The target is a bacterial DUF2283 domain-containing protein.

Target sequence: MEAIEYDYIEEADILEIFFERGEATGAVPVAEHVTLRFRREDGRPLSLILENFTYLVQAIEPGPRSFPLTREEWPPELEDSIIKMLTTPPVNQFLKVLTYQESPQAGQAIPIVYVTNSRRFEDILAPAA

Starting minibinder sequence: GEGPYSLPPPLFEMSPEQAKEMFEELKEEAEEYKEEGIVESIEEDPDNPNILIVKYKNSDKVQRFQLSEGNQYLMLLYQ

Here is the predicted structure of the unmutated complex.
């Protein structure tokens, strides 16, 4: 049984979301403020680290804060594995990856990511304890 | 800056089922923002049901979310 666990360091405003216990043998910056930790050997995501968490989850005009993927920082041999992790559960339950185009006629499009707006984070930000 | 080769959309693919599910999740998220008073209106394009148009209060900008042809990825467009 897999249970998602959270560790919020309030003084640093850093949230770590754990998908699976284990030692990470890989980590990459997915985007500014967002780090994915994983096991290289089988391509399993272990956790997401969200820095400036309250900033990341604010709704702003127009919509949630989004950031370009920092693919240039990924080891080339891991790129396909990282993309697969980002686009499947459990990671895609917290991060949404979209293709951004300024207009339908733009010749250039980039991948972006944002942290989903979820009421599940209300319990984390206002813990009863 | 890239050279003369531009990045094609999208950079990765989803199954049609995943893309449709994400589109519905985007609608649900927009409805939550509307309940919170952040989003003014949510409309589907009358000529293309694969386009969701979200207008935010106090903003002249709108978000356009589009399922690609074949429902293989989602696009975020600003008007």
């Amino acid at each position: 049984m897999e249970a998602i666990e959270y560790d919020y360091i309030e003084e640093a405003d850093i949230l770590e979301i754990f998908f699976e216990r284990g030692e990470a043998t890989g980590a990459v910056p997915v985007a500014e403020h967002v780090t994915l930790r994983f096991r290289r050997e089988d391509g399993r995501p272990l956790s997401l680290i969200l820095e400036n968490f309250t900033y990341l989850v604010q709704a702003i005009e127009p919509g949630p804060r989004s950031f370009p993927l920092t693919r240039e920082e990924w080891p080339p041999e891991l790129e396909d594995s990282i993309i697969k992790m980002l686009t499947t559960p459990p990671v895609n339950q917290f991060l949404k990856v979209l293709t951004y185009q300024e207009s339908p006629q733009a010749g250039q499009a980039i991948p972006i990511v944002y942290v989903t707006n979820s009421r599940r984070f209300e319990d984390i930000l206002a813990p009863a304890a | 800056g890239e050279g003369p080769y531009s990045l094609p959309p999208p950079l990765f693919e989803m199954s049609p089922e995943q893309a449709k599910e994400m589109f519905e999740e985007l609608k649900e998220e927009a409805e939550e923002y509307k309940e919170e008073g952040i989003v003014e209106s949510i409309e589907e394009d009358p000529d293309n049901p694969n386009i969701l148009i979200v207008k935010y209060k106090n903003s002249d900008k709108v978000q356009r979310f589009q399922l690609s042809e074949g429902n293989q990825y989602l696009m975020l467009l600003y008007q």

All structures and outcomes here are computed predictions, with no experimental measurement behind them.

## Round 1: Asn58 to Lys

Binder loop residue Asn58 only grazes target Glu61. Where it becomes Lys, predicted affinity is preserved, and the starting design remains the template. The lysine also just brushes Glu61, so the opposite charges probably meet too loosely to matter.

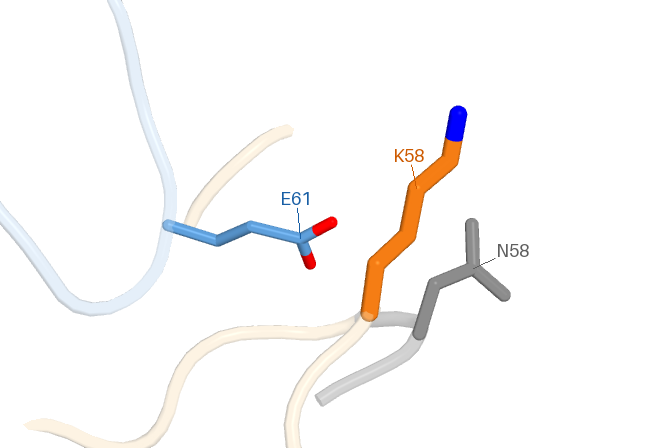
Asn58 to Lys near target Glu61, with the old side chain gray, the new one orange and target residues blue. Dashes in these pictures mark polar contacts in a single prediction; only those that persist from model to model count as bonds in the text.

## Round 2: Ser6 to Val, Phe12 to Tyr

In the binder's N-terminal loop, Ser6 has no lasting contact, while Phe12 rests on target Ile83, Thr87 and Val97. The pair is a predicted gain for binding and enters the template.

Val6 likewise finds no steady partner. Tyr12 sits against target Ile83, Val97 and Pro111 and hydrogen-bonds to the backbone of Val97 and Leu98. Adding a hydroxyl while keeping the ring plausibly helps, though neither substitution is tested alone.

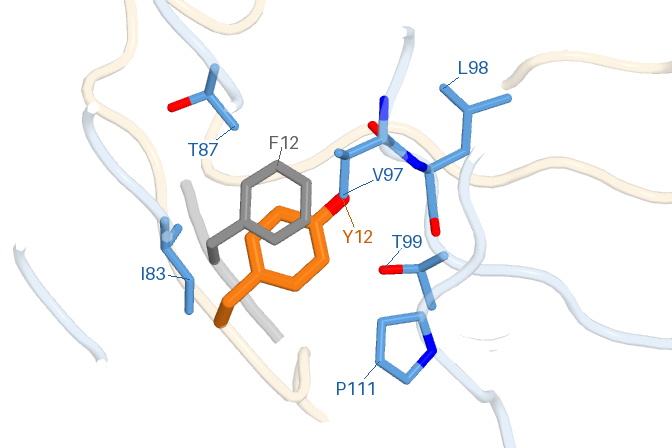
Phe12 to Tyr among target Ile83, Thr87, Val97, Leu98 and Pro111.

## Round 3: Pro8 to Arg, Leu11 to Asp

In the same loop, Pro8 touches target Gln101, and Leu11 lies against target Ile110 and Pro111, with a backbone hydrogen bond to Arg71. Owing to these substitutions, the modelled complex weakens drastically, so both are dropped.

No reliable pose emerges. Placing a carboxylate on a nonpolar patch could be costly, but the arginine may also contribute.

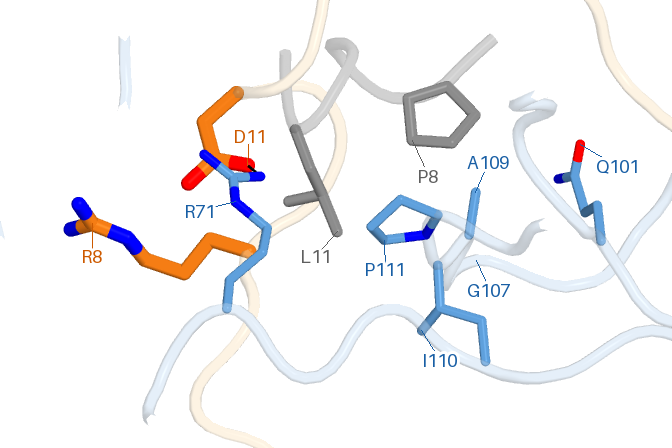
Pro8 to Arg and Leu11 to Asp, with target Arg71, Gln101, Ile110 and Pro111.

## Round 4: Leu11 to Ile, Ile38 to Leu

Binder Leu11 starts on that same patch, and Ile38, in another loop, contacts target Ala59. Given both substitutions, the model expects improved binding, and they are carried forward.

Ile11 covers target Ala109 as well as Ile110 and Pro111, without the Arg71 bond. Leu38 hardly reaches target Ala59, and binder Met75 picks up target Tyr100. The β-branched isoleucine may fit the patch better, but the credit cannot be divided.

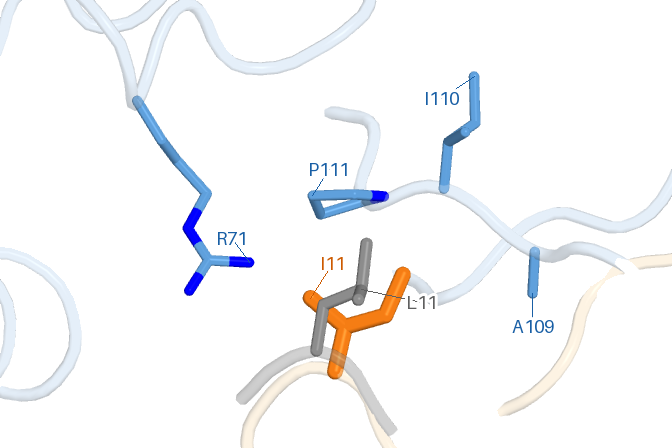
Leu11 to Ile beside target Arg71, Ala109, Ile110 and Pro111.

## Round 5: Met22 to Tyr, Leu76 to Pro

Met22, in the binder's helix, leans on target Lys96. Leu76, in its fourth strand, contacts target Leu98 and Tyr100 and pairs backbones with Thr99 and Gln101. On a quick pass, the substitutions seem to hurt predicted binding badly, and the template stands.

The variant cannot be placed with confidence. Proline lacks the amide hydrogen used in strand pairing, making it the likelier culprit, although the bulky tyrosine is not cleared.

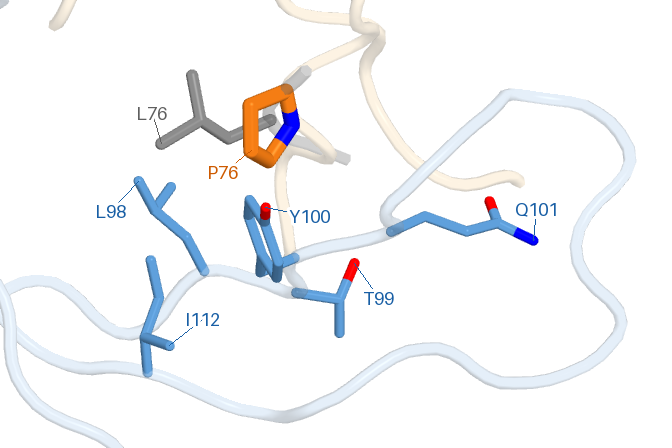
Leu76 to Pro alongside target Leu98, Thr99, Tyr100 and Gln101.

## Round 6: Pro8 to Ile

Binder Pro8 rests against target Gln101. Carrying Ile there, the binder forms a predicted interaction far weaker than the template's, so the substitution is set aside.

There is no trustworthy pose to explain this. Perhaps the loop, as it sits in this template, depends on proline's rigidity.

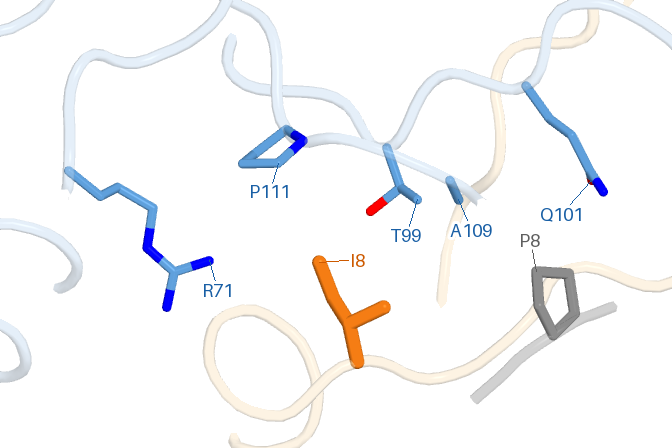
Pro8 to Ile, laid onto the earlier design's pose, near target Gln101, Ala109 and Pro111.

## Round 7: Gln18 to Leu

Gln18, in the binder's helix, contacts target Thr88. Where Leu replaces it, computed affinity slips, and the template keeps Gln.

Leu18 still touches target Thr88. Elsewhere, binder Met75 loses target Tyr100, while binder Leu77 and Tyr78 gain interactions with target Pro104 and Pro62, respectively. These mixed changes do not explain the loss.

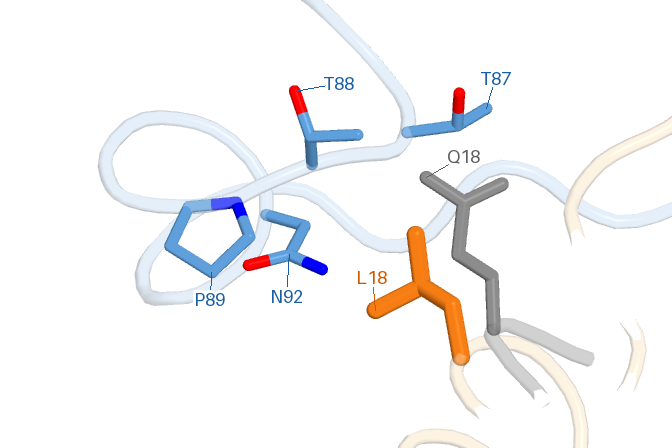
Gln18 to Leu near target Thr87, Thr88, Pro89 and Asn92.

## Round 8: Tyr12 to Thr, Leu77 to Asn

Binder Tyr12 nestles among target Ile83, Val97, Leu98 and Pro111, hydrogen-bonding to nearby backbone, while the binder's strand residue Leu77 touches target Gln101. This pair is a loss for modelled binding and is not kept.

The binder shifts, leaving Thr12 on target Thr87 and Asn77 on target Pro62. Threonine is probably too small to replace the ring, though losing the leucine may matter too.

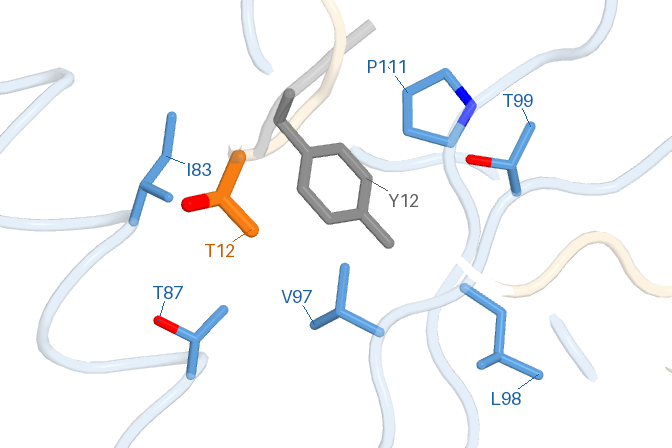
Tyr12 to Thr among target Ile83, Thr87, Val97, Leu98 and Pro111.

## Round 9: Tyr56 to Arg, Asn58 to His

Tyr56, on the binder's second strand, lies over target Pro62 and Gly63, and binder Asn58 skims target Glu61. Owing to the two changes, the complex is predicted to weaken, so the template is unchanged.

In a shifted pose, Arg56 hydrogen-bonds to the backbone of target Ala59, and His58 grazes target Ile60. Binder Glu32 gains a salt bridge to target Arg119, but this may not repay the lost ring-on-proline packing.

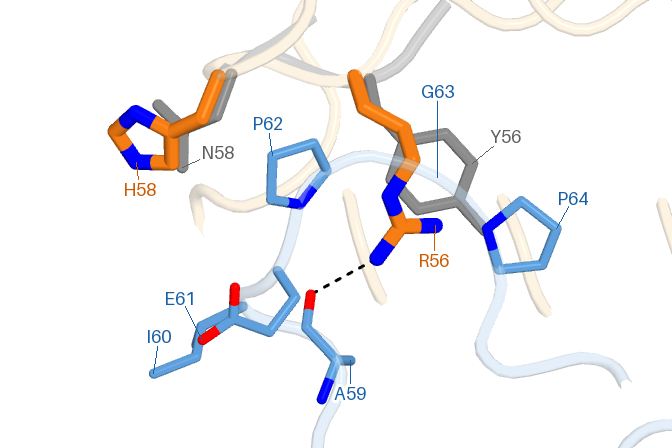
Tyr56 to Arg and Asn58 to His along the target loop from Ala59 to Pro64.

## Round 10: Tyr33 to Ile, Tyr73 to Leu

The binder's helical Tyr33 contacts target Ala59, Pro64 and Asn117, hydrogen-bonding to the last one's backbone. Tyr73, on its fourth strand, touches target Thr99. Given these substitutions, the model expects greatly diminished binding, and both tyrosines stay.

No dependable pose is found. Smaller aliphatic side chains might leave gaps, but either site could be responsible.

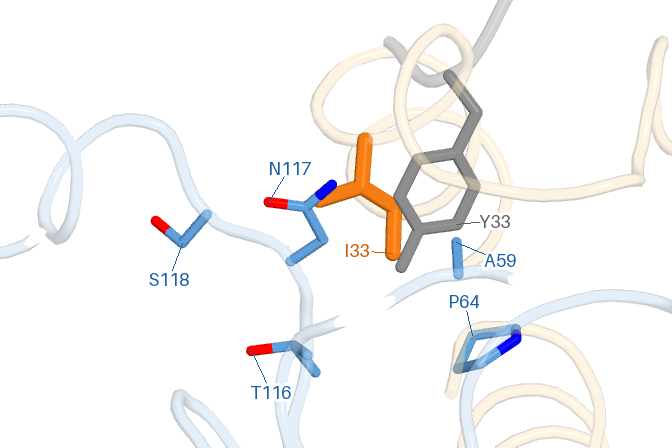
Tyr33 to Ile, laid onto the earlier design's pose, near target Ala59, Pro64 and Asn117.

## Round 11: Glu29 to Gln, Leu76 to Tyr

Glu29, in the binder's helix, hydrogen-bonds to target Tyr114, while binder Leu76 pairs with the target strand and contacts Leu98 and Tyr100. At a glance, the prediction is that these substitutions hurt binding, and neither is retained.

Gln29 keeps the hydrogen bond, but the pose moves. Tyr76 lies against target Gln101, Ser103 and Pro104 without the old backbone pairing, suggesting that the ring fits poorly where leucine sat.

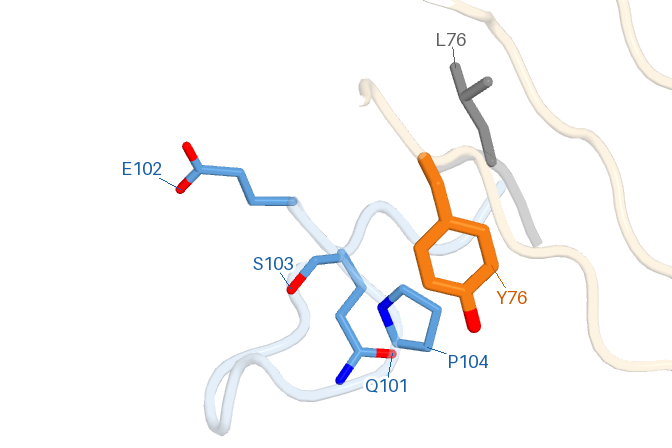
Leu76 to Tyr, with the old binder laid onto the new pose, near target Gln101, Ser103 and Pro104.

## Round 12: Gln72 to Val

Gln72, on the binder's fourth strand, has no persistent target contact. Carrying Val instead, the binder forms a stronger predicted interaction than the template does, and takes its place.

Val72 meets target Leu98 and pairs backbones with Thr99. As the pose shifts, binder Val6 gains backbone hydrogen bonds to target Gln101 and Pro104, while binder Ile11 leaves target Ala109 and Ile110, and binder Glu29 loses its bond to target Tyr114. Valine's preference for strands and its nonpolar surface probably both favor the new pairing.

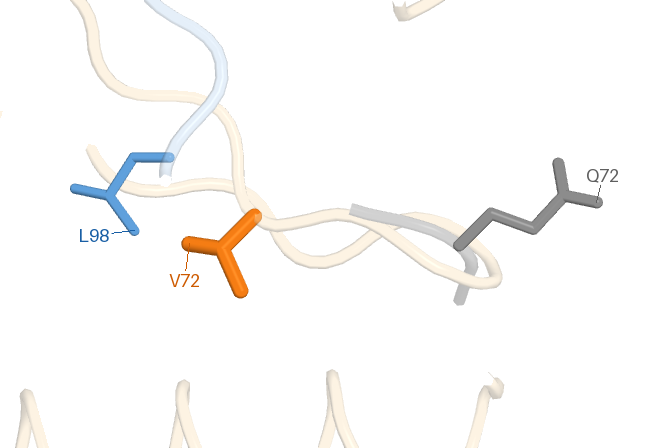
Gln72 to Val beside target Leu98, with the old binder laid onto the new pose.

## Round 13: Ser59 to Asn

Binder loop residue Ser59 hydrogen-bonds to target Glu61. Where Asn takes over, expected affinity holds about level, so the template keeps Ser. Asn59 rests on target Glu61 and Pro62 without that bond, apparently an even trade.

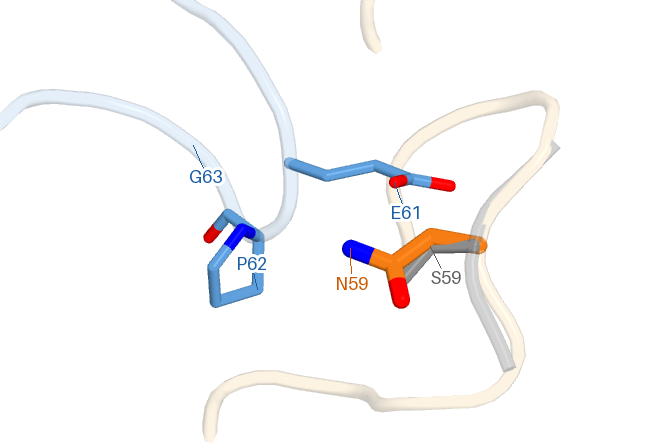
Ser59 to Asn near target Glu61, Pro62 and Gly63.

## Round 14: Tyr33 to Trp

In the current template, binder Tyr33 contacts target Ala59. The substitution is binding-neutral in the model and is not adopted. Trp33 touches target Pro64 instead, which suggests that either ring can find comparable packing on this loop.

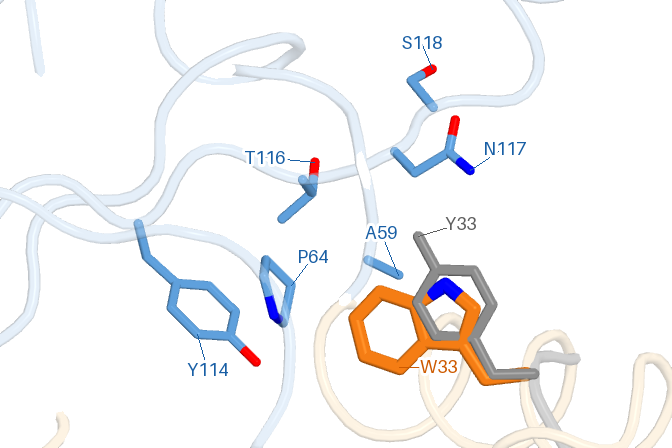
Tyr33 to Trp near target Ala59, Pro64, Tyr114 and Asn117.

## Round 15: Pro8 to Ile

Binder Pro8 now touches target Gln101, Gln108 and Ala109. Owing to the change to Ile, the computed complex strengthens, and this becomes the template.

Ile8 keeps those partners, adds target Ala106 and Gly107, and makes a backbone hydrogen bond to Gln101. The same substitution was strongly disfavored in round 6, and the two templates differ only by Gln72 to Val. The shifted pose probably lets isoleucine use its larger side chain and free backbone amide.

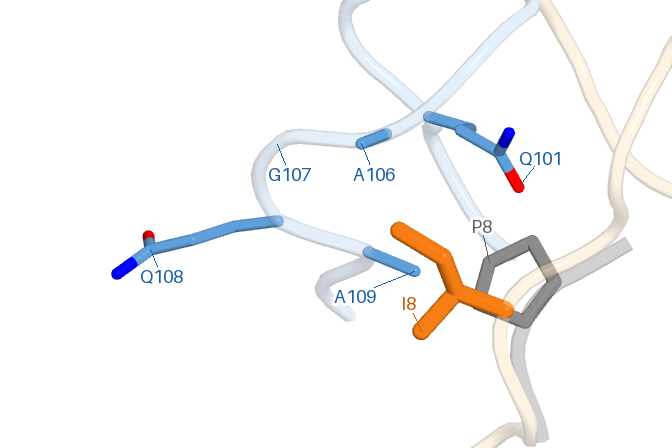
Pro8 to Ile against target Gln101 and Ala106 through Ala109.

## Round 16: Glu13 to Gln, Gln18 to Leu

Binder loop residue Glu13 has no stable target partner, and Gln18 now only skims target Thr87 and Thr88. Given this pair, the model expects essentially unaltered binding, so the template stays.

Gln13 remains unengaged, and Leu18 brushes target Thr87, Thr88 and Asn92. Position 18 may be more peripheral than in round 7, although compensation by Gln13 cannot be excluded.

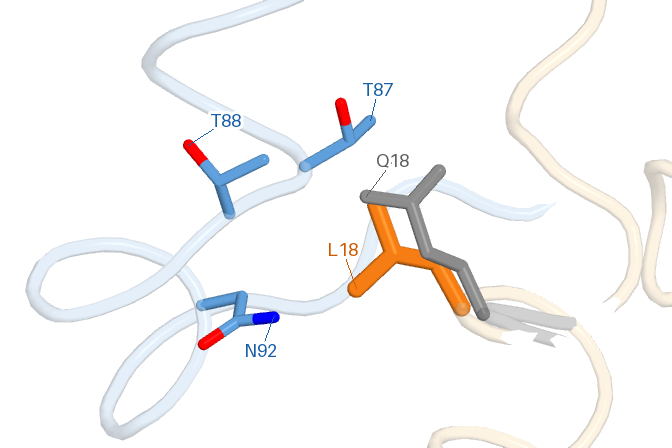
Gln18 to Leu near target Thr87, Thr88 and Asn92.

## What the predictions favor

The best design comes from round 15: GEGPYVLIPPIYEMSPEQAKEMFEELKEEAEEYKEEGLVESIEEDPDNPNILIVKYKNSDKVQRFQLSEGNVYLMLLYQ

It carries Ser6 to Val, Pro8 to Ile, Leu11 to Ile, Phe12 to Tyr, Ile38 to Leu and Gln72 to Val. Its predicted binding is far better than the starting design's, with a confidently modelled interface.

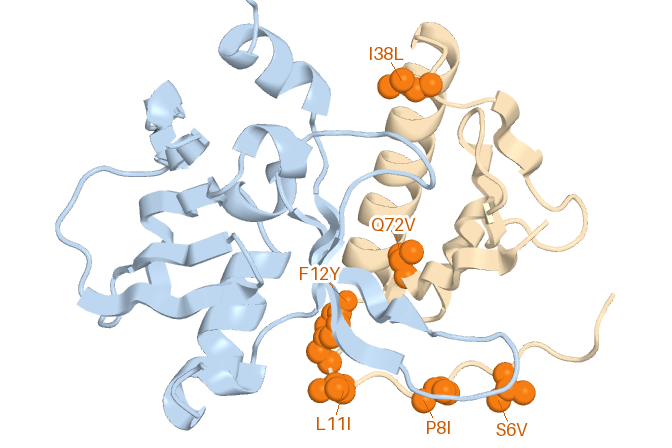
The final complex, with the target pale blue, the binder pale orange and side chains that differ from the start as orange spheres.

The predictions favor a binder that pairs with the target strand at Thr99 and Gln101 and covers neighboring Leu98, Tyr100 and Tyr114 with nonpolar side chains, here binder Phe65, Val72, Leu74 and Leu76. In the binder's N-terminal loop, they favor Tyr12 for packing plus hydrogen bonding, and an aliphatic residue at 11 against target Pro111. Binder Ile8 is favored only with Val72 present, so a rejected substitution is worth retesting after the pose moves.

Aromatic rings at binder positions 33 and 56 appear to suit the target loop from Ala59 to Pro64. Binder Glu25 and Glu36 form salt bridges to target Lys96 and Arg119, though neither acid is varied here.

The changes to avoid, each seen only alongside a second substitution, are proline or tyrosine at binder position 76, charges at 8, 11 or 56, and smaller replacements for the rings at 12, 33 or 73.